The target is a restriction endonuclease type IV Mrr domain-containing protein from the TACK group.

Target sequence: MEKGKELEDFIEKIAEEHGWRVEKRRKYGDRILDLVISKGGTVFIVQSKNTDQAMPSDVSQTRKDFEEYVRWLLEEKLGLSVVPILVSRSFSDGAKGRARGYGVLLYTVDELESLLAERARAREDD

Starting binder sequence: MRRRRLSEEHLRVIARDAAFFYRLARRGVRAGQNLGVYRLHFKRLKRYIEDPDEVRRLIEEAA

In silico complex, binder last:
């Protein structure tokens, strides 16, 4: 019922603890994006699935969210780095293969936190 | 809001992150996925820079 919202709220808390701005369930064009996490010109487009295993279709959804956000950036003349991420407990072999082709990162929540922490420490002089 | 087409400053932002994810991949951190992200950024740069050697130089300079 609210387990998807609980995961999104948890990711929001983690990201904000590491200094990232979070937008939840915001509309870009015709799509509602689960999480848009940003800092210093870097944007992570995050779809979270509170399921045991993410499937290839979940990777495709994440890629489409990414494409819609990039389209919006181009229309707004904004030059941001954008990275699509799908968060789940595990990923099928098909999802892993599709993610490699689409350039989608497949992370658990703990791995996403590690990325956010490491990227927050990266140089920010832009 | 900026009304310019994708500027040199915008290209450098994309290149900076291409370099970041390439470094993660070279350190062995989820190498396949991070190379995928690097390639995605490379492809975005190629929309605006025809010569792939120039794209590589831009990424190296942003590293």
């Amino acid at each position: 019922m609210e387990k998807g919202k609980e995961l999104e709220d948890f990711i929001e808390k983690i990201a904000e603890e590491h200094g990232w701005r979070v937008e939840k369930r915001r509309k870009y064009g015709d799509r509602i994006l689960d999480l848009v996490i940003s800092k210093g010109g870097t944007v992570f487009i995050v779809q979270s699935k509170n399921t045991d295993q993410a499937m290839p279709s979940d990777v495709s959804q994440t890629r489409k969210d990414f494409e819609e956000y990039v389209r919006w950036l181009l229309e707004e003349k904004l030059g941001l780095s954008v990275v699509p991420i799908l968060v789940s407990r595990s990923f099928s072999d098909g999802a892993k293969g599709r993610a490699r082709g689409y350039g989608v990162l497949l992370y658990t929540v703990d791995e996403l936190e590690s990325l956010l922490a490491e990227r927050a420490r990266a140089r920010e002089d832009d | 809001m900026r009304r310019r087409r994708l500027s040199e400053e915008h290209l450098r932002v994309i290149a900076r992150d291409a370099a970041f994810f390439y470094r993660l991949a070279r350190r062995g951190v989820r190498a396949g996925q991070n190379l995928g992200v690097y390639r995605l950024h490379f492809k975005r740069l190629k929309r605006y820079i025809e010569d792939p050697d120039e794209v590589r130089r831009l990424i190296e300079e942003a590293a």

All structures and effects on binding described here are computed, and none is measured.

The first trial makes the edit Q33A in the binder's second helix, where the glutamine rests against target L105 and L106 and hydrogen-bonds to the L106 backbone. With this edit, the complex is predicted to form less readily, and the starting design remains the baseline. The variant cannot be placed reliably on the target. Alanine is short and has no amide, so it probably gives up both the packing and the hydrogen bond.

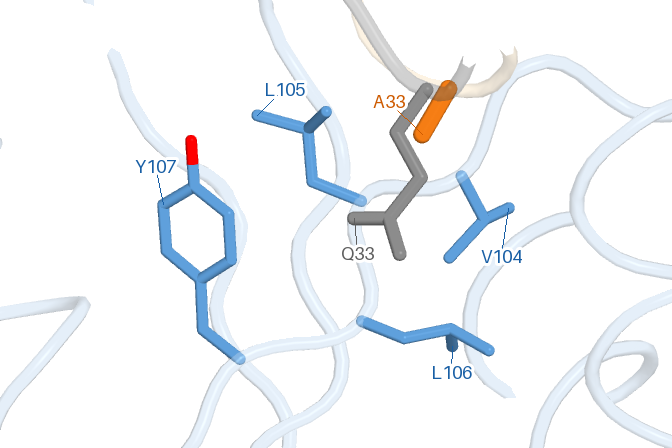
Q33A beside target L105 and L106, with the old side chain in gray, the new one in orange and target residues in blue. These views use one predicted model apiece and draw its polar contacts as dashes; the text counts only contacts that most of the models share.

R27I/Q33E changes the same glutamine along with R27, a first-helix residue that forms a salt bridge with target E118. Of the baseline and this variant, the better predicted binder is the baseline. Again the binding geometry is uncertain. Isoleucine cannot form a salt bridge, and glutamate cannot donate a hydrogen bond to a backbone carbonyl, so either edit could be responsible.

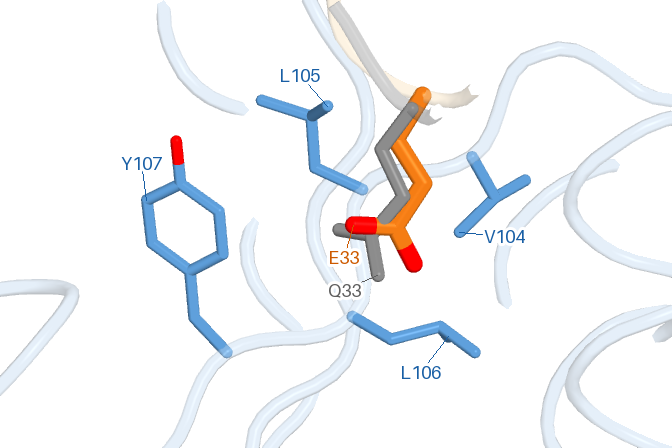
Q33E with target residues V104 to Y107.

I14F replaces a first-helix isoleucine that only grazes target L80 and S81. Predicted binding rises, and the variant becomes the baseline. F14 lies against target G79, L80 and S81, suggesting that the larger ring fills space that isoleucine leaves open. Other binder residues adjust: H10 moves from target G79 to L80, R44 reaches target V70, F21 leaves target F44, and R27 loses its salt bridge.

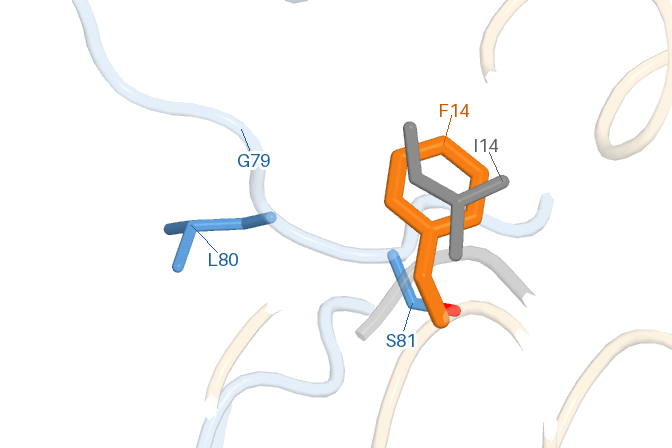
I14F with target G79, L80 and S81.

R4E/H10S alters an N-terminal loop arginine with no stable target contact and the first-helix histidine now resting on target L80. The complex is expected to form more readily, and both edits are carried forward. E4 brushes target L74 and K77, while S10 lightly touches target G79. Placing an acid near the lysine may help, as may a smaller neighbor for F14, but the trial does not separate these effects.

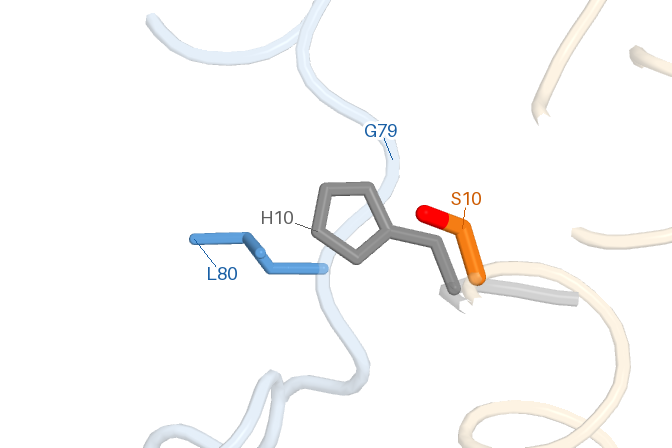
H10S with target G79 and L80.

V13A shortens a first-helix valine that sits against target G41. Neither the variant nor the baseline is the clearly better binder in the prediction, so valine stays. A13 still touches G41, which suggests that a methyl group suffices here. Binder S10 gains a hydrogen bond to the target G79 backbone, while binder L40 loses contact with target P84.

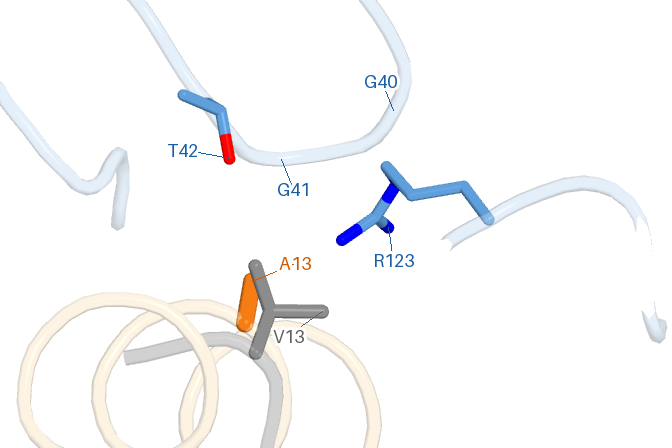
V13A near target G40, G41 and T42.

N34G/V37A edits the second helix, where N34 skims target L105 and V37 nestles against target V83, G103 and L105. Computed binding drops sharply, and the baseline stands. No dependable bound arrangement emerges. Alanine probably leaves this hydrophobic patch underfilled, and glycine may destabilize the helix, although their shares of the loss are unknown.

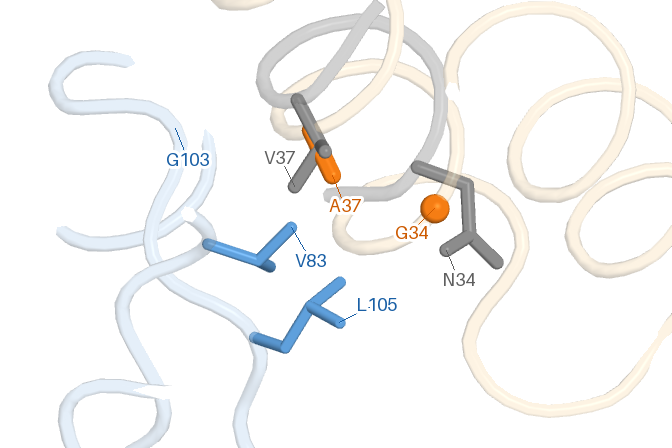
V37A and N34G with target V83, G103 and L105.

V13H/G32A combines a change to the valine on target G41 with one to a second-helix glycine that grazes target R100. The modelled complex forms less readily, and neither edit is kept. H13 hydrogen-bonds to target G41 and T42, A32 meets target R100, and binder R27 regains its salt bridge. However, binder F21 trades target L105 for F44, and binder V37 loses target G103. The added polar contacts may not repay this disturbed packing.

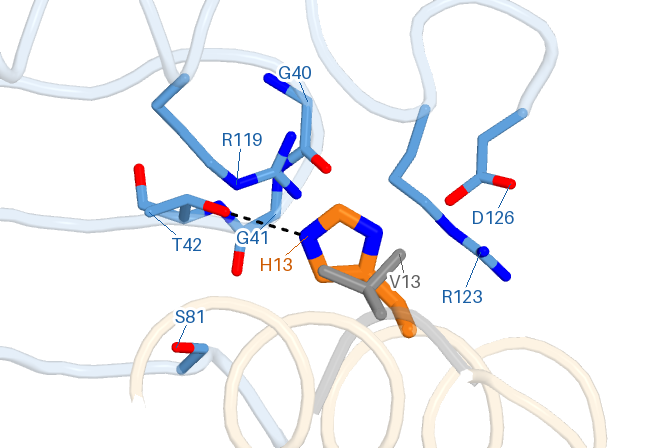
V13H near target G40, G41, T42 and S81.

Y48E replaces a second-helix tyrosine that lightly touches target L74, L78 and G79. Of the two designs, the baseline is predicted to bind far better. E48 makes no lasting target contact. Binder D17, L40 and R44 lose packing with target S81, P84 and V70, respectively, although binder E4 and S10 gain contacts. The ring may shield the leucines or support the binder's fold, roles for which a charged side chain is poorly suited.

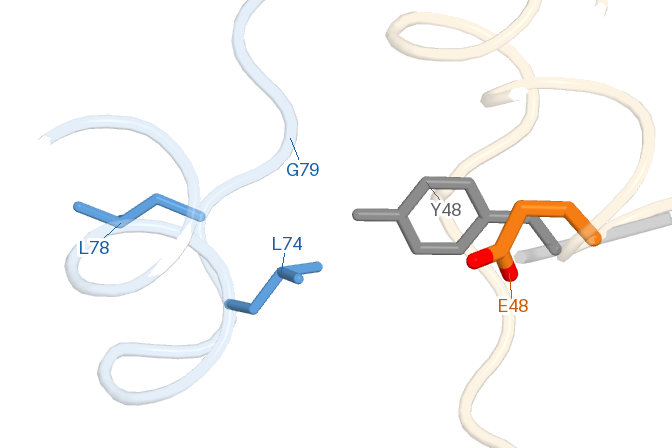
Y48E with target L74, L78 and G79.

L24K/R44A changes a first-helix leucine with no stable target contact and a second-helix arginine that touches target V70 and hydrogen-bonds to the target L80 backbone. Predicted binding rises, giving a new baseline. K24 forms a salt bridge with target E118, while A44 makes no lasting contact and binder D17 loses its packing with target S81. The new charge pair plausibly explains the gain, but removing the arginine may also contribute.

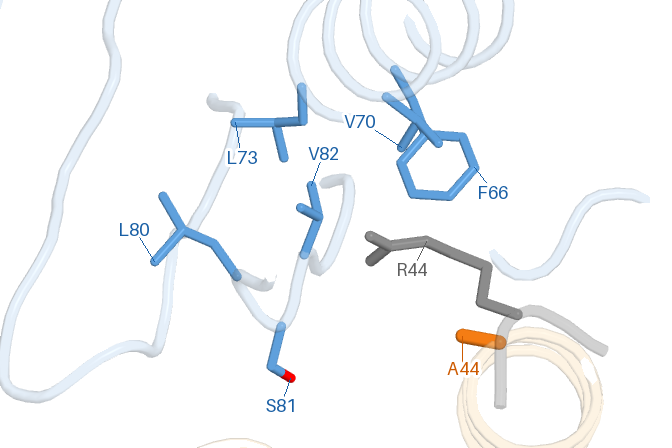
R44A near target F66, V70 and L80.

V13Y/E60R alters the valine against target G41 and a third-helix glutamate that does not engage the target. The complex is expected to form less readily, so the baseline is retained. Y13 spreads over target G40 and G41, R60 makes no stable contact, and binder S10 replaces binder L6 against target G79. The tyrosine is the likelier cause, since it lies at the interface.

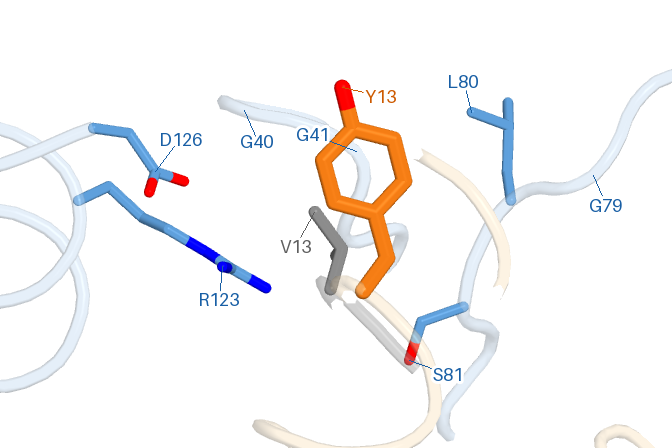
V13Y near target G40, G41 and G79.

The next trial makes V13Y alone, again replacing the valine on target G41. The better computed binder is the baseline. Y13 covers target G40 and G41, and binder S10 settles against target G79. Tyrosine is thus sufficient for a predicted loss. Together with the tolerated alanine and the histidine variant, this suggests that the glycine loop offers little room for a ring.

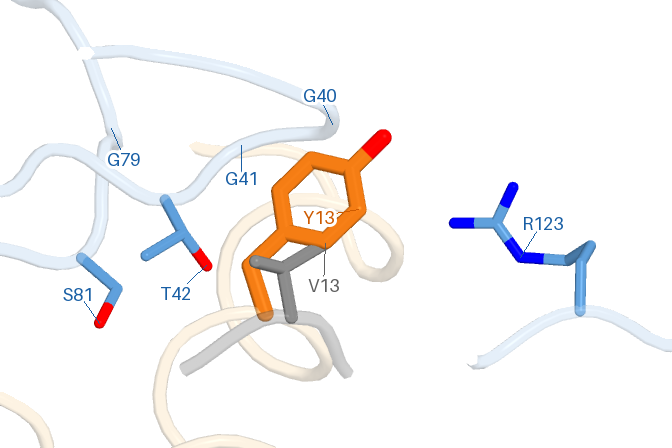
V13Y with target G40, G41 and T42.

V13Y/A63Q pairs that valine's replacement with an edit to the C-terminal alanine, which has no stable target contact. Modelled binding drops, and the baseline holds. Y13 touches target G41, Q63 stays unengaged, binder S10 hydrogen-bonds to target G79, and the packing of binder D17 shifts from target T42 to S81. The tyrosine probably accounts for the result.

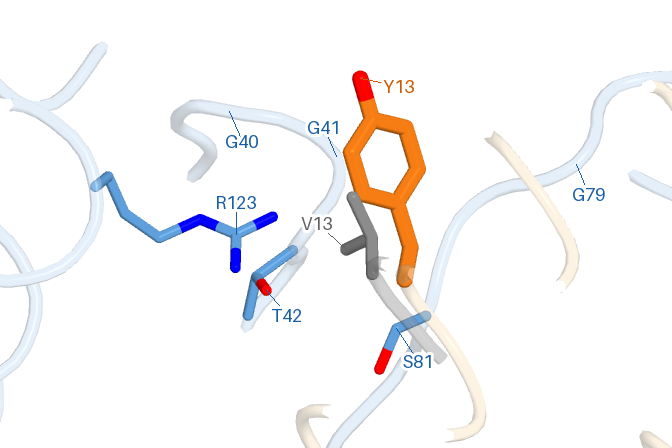
V13Y near target G41, T42 and S81.

E50D shortens a glutamate in the loop after the second helix, where it makes no lasting target contact. The complex is predicted to form about as readily, and the edit is not adopted. D50 keeps the charge and is equally uninvolved, which probably explains the indifference.

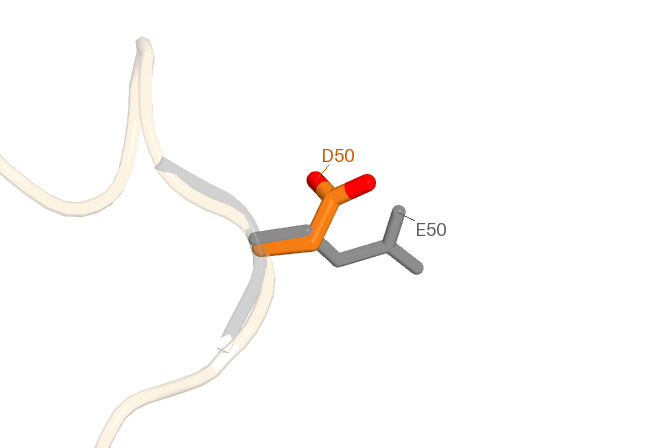
E50D, with no target residue close enough to be drawn.

D17V replaces a first-helix aspartate that hydrogen-bonds to target T42 and S81 and forms a salt bridge with target R119. Between variant and baseline, the prediction strongly favors the baseline. V17 only skims these residues and target V83, the binder shifts position, and binder R30 loses contact with target Y107. The carboxylate appears to anchor the helix through polar interactions that valine cannot make.

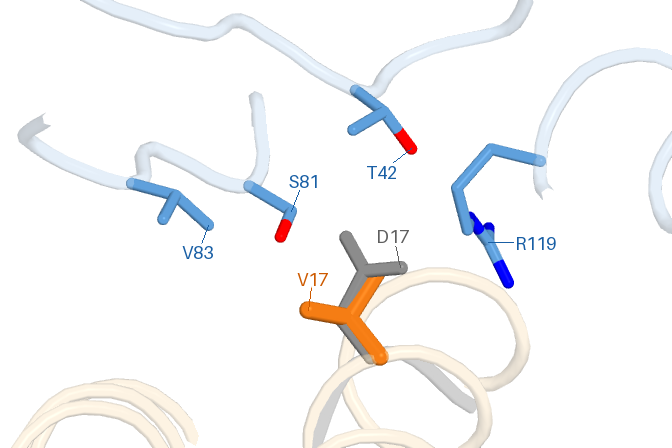
D17V with target T42, S81, V83 and R119.

F21Q changes the first-helix phenylalanine seated against target V83, L105 and L115. Expected binding falls steeply, leaving the baseline in place. The variant has no well-defined position on the target. A flexible, polar amide is probably a poor substitute for a ring among these aliphatic side chains.

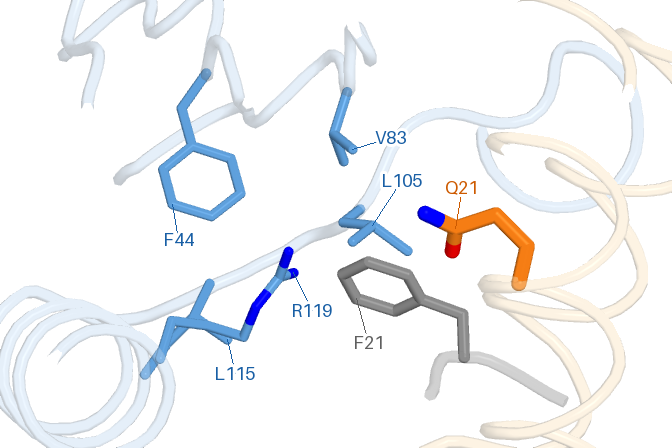
F21Q among target F44, V83, L105, L115 and R119.

R5K/E60R edits the N-terminal loop and the third helix at positions without stable target contacts. The modelled complex forms about as readily, and the baseline is unchanged. Neither new residue engages the target. The apparent tolerance of R60 supports attributing the earlier V13Y/E60R result to tyrosine.

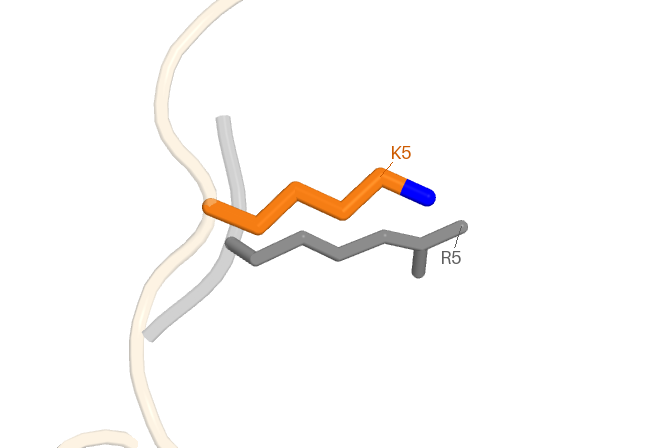
R5K, with no target residue near enough to be shown.

R3K/V13Y changes an unengaged N-terminal arginine and the valine against target G41. The stronger predicted binder is the baseline. K3 makes no lasting contact, Y13 touches G41, and binder S10 again meets target G79. A conservative exchange in the loop evidently does not offset the tyrosine.

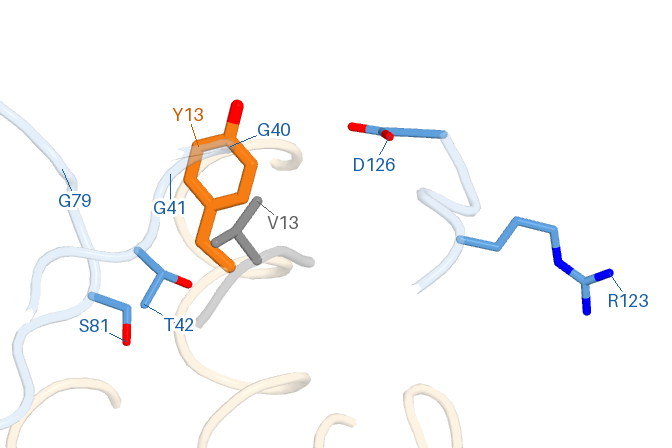
V13Y near target G40, G41 and G79.

E9K/K24Y replaces a first-helix glutamate with no stable target contact and the lysine paired with target E118. Computed binding drops, and both edits are discarded. K9 remains unengaged, while Y24 hydrogen-bonds to E118. A neutral hydroxyl may be a weaker partner for this acid than lysine, though the charge reversal at position 9 could also matter.

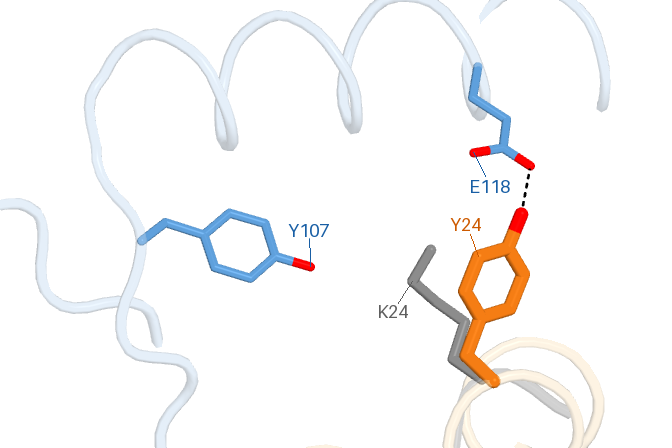
K24Y with target Y107 and E118.

L6T/H41R alters a loop leucine resting on target G79 and a second-helix histidine that hydrogen-bonds to target S81. The complex is predicted to form less readily, so the baseline stays. T6 only brushes G79, which binder S10 now contacts, and R41 leaves S81 to touch target V82 and hydrogen-bond to its backbone. Reduced hydrophobic cover, the lost serine bond, or both may be responsible.

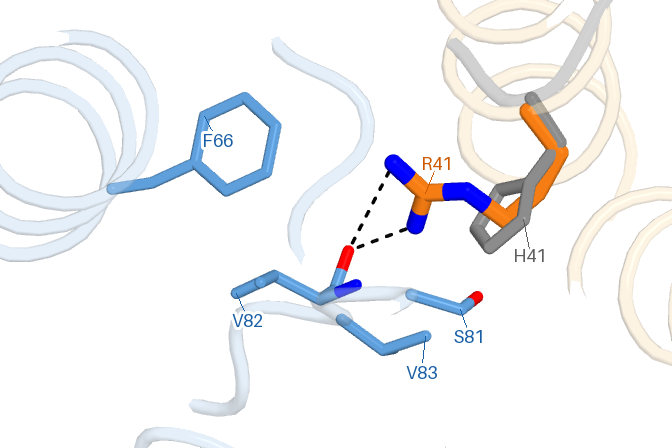
H41R with target F66, S81, V82 and V83.

The best design overall carries R4E/H10S/I14F/L24K/R44A. It is predicted to bind far better than the starting design, with a confidently modelled interface.

Final binder sequence: MRRERLSEESLRVFARDAAFFYRKARRGVRAGQNLGVYRLHFKALKRYIEDPDEVRRLIEEAA

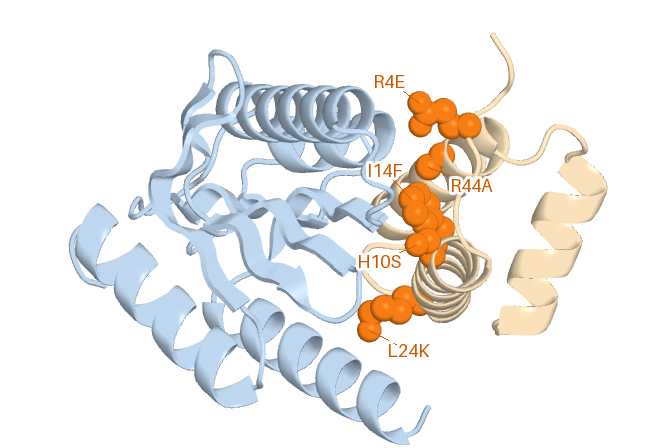
The final complex, with the target in pale blue, the binder in pale orange and side chains that differ from the start as orange spheres.

For this target, the predictions favor a hydrophobic center held in register by polar contacts. The clearest preferences are an aromatic binder residue at 21 against target V83, L105 and L115, another at 14 over target G79 to S81, and aspartate at 17 to engage target T42, S81 and R119. Glutamine at binder position 33 suits the target L106 backbone, and tyrosine at 48 matters despite its light contacts. Paired edits give less direct support for binder V37 on the hydrophobic patch, K24 opposite target E118, L6 at target G79 and H41 at target S81. Binder F20, R30 and L40 also contact the target but remain untested.

The predictions disfavor a ring at binder position 13, where valine or alanine suffices, as well as glutamine at 21, glutamate at 48 and loss of the polar groups at 17 and 33. Edits confined to positions away from the target make little computed difference, and additional contacts do not by themselves improve predicted binding.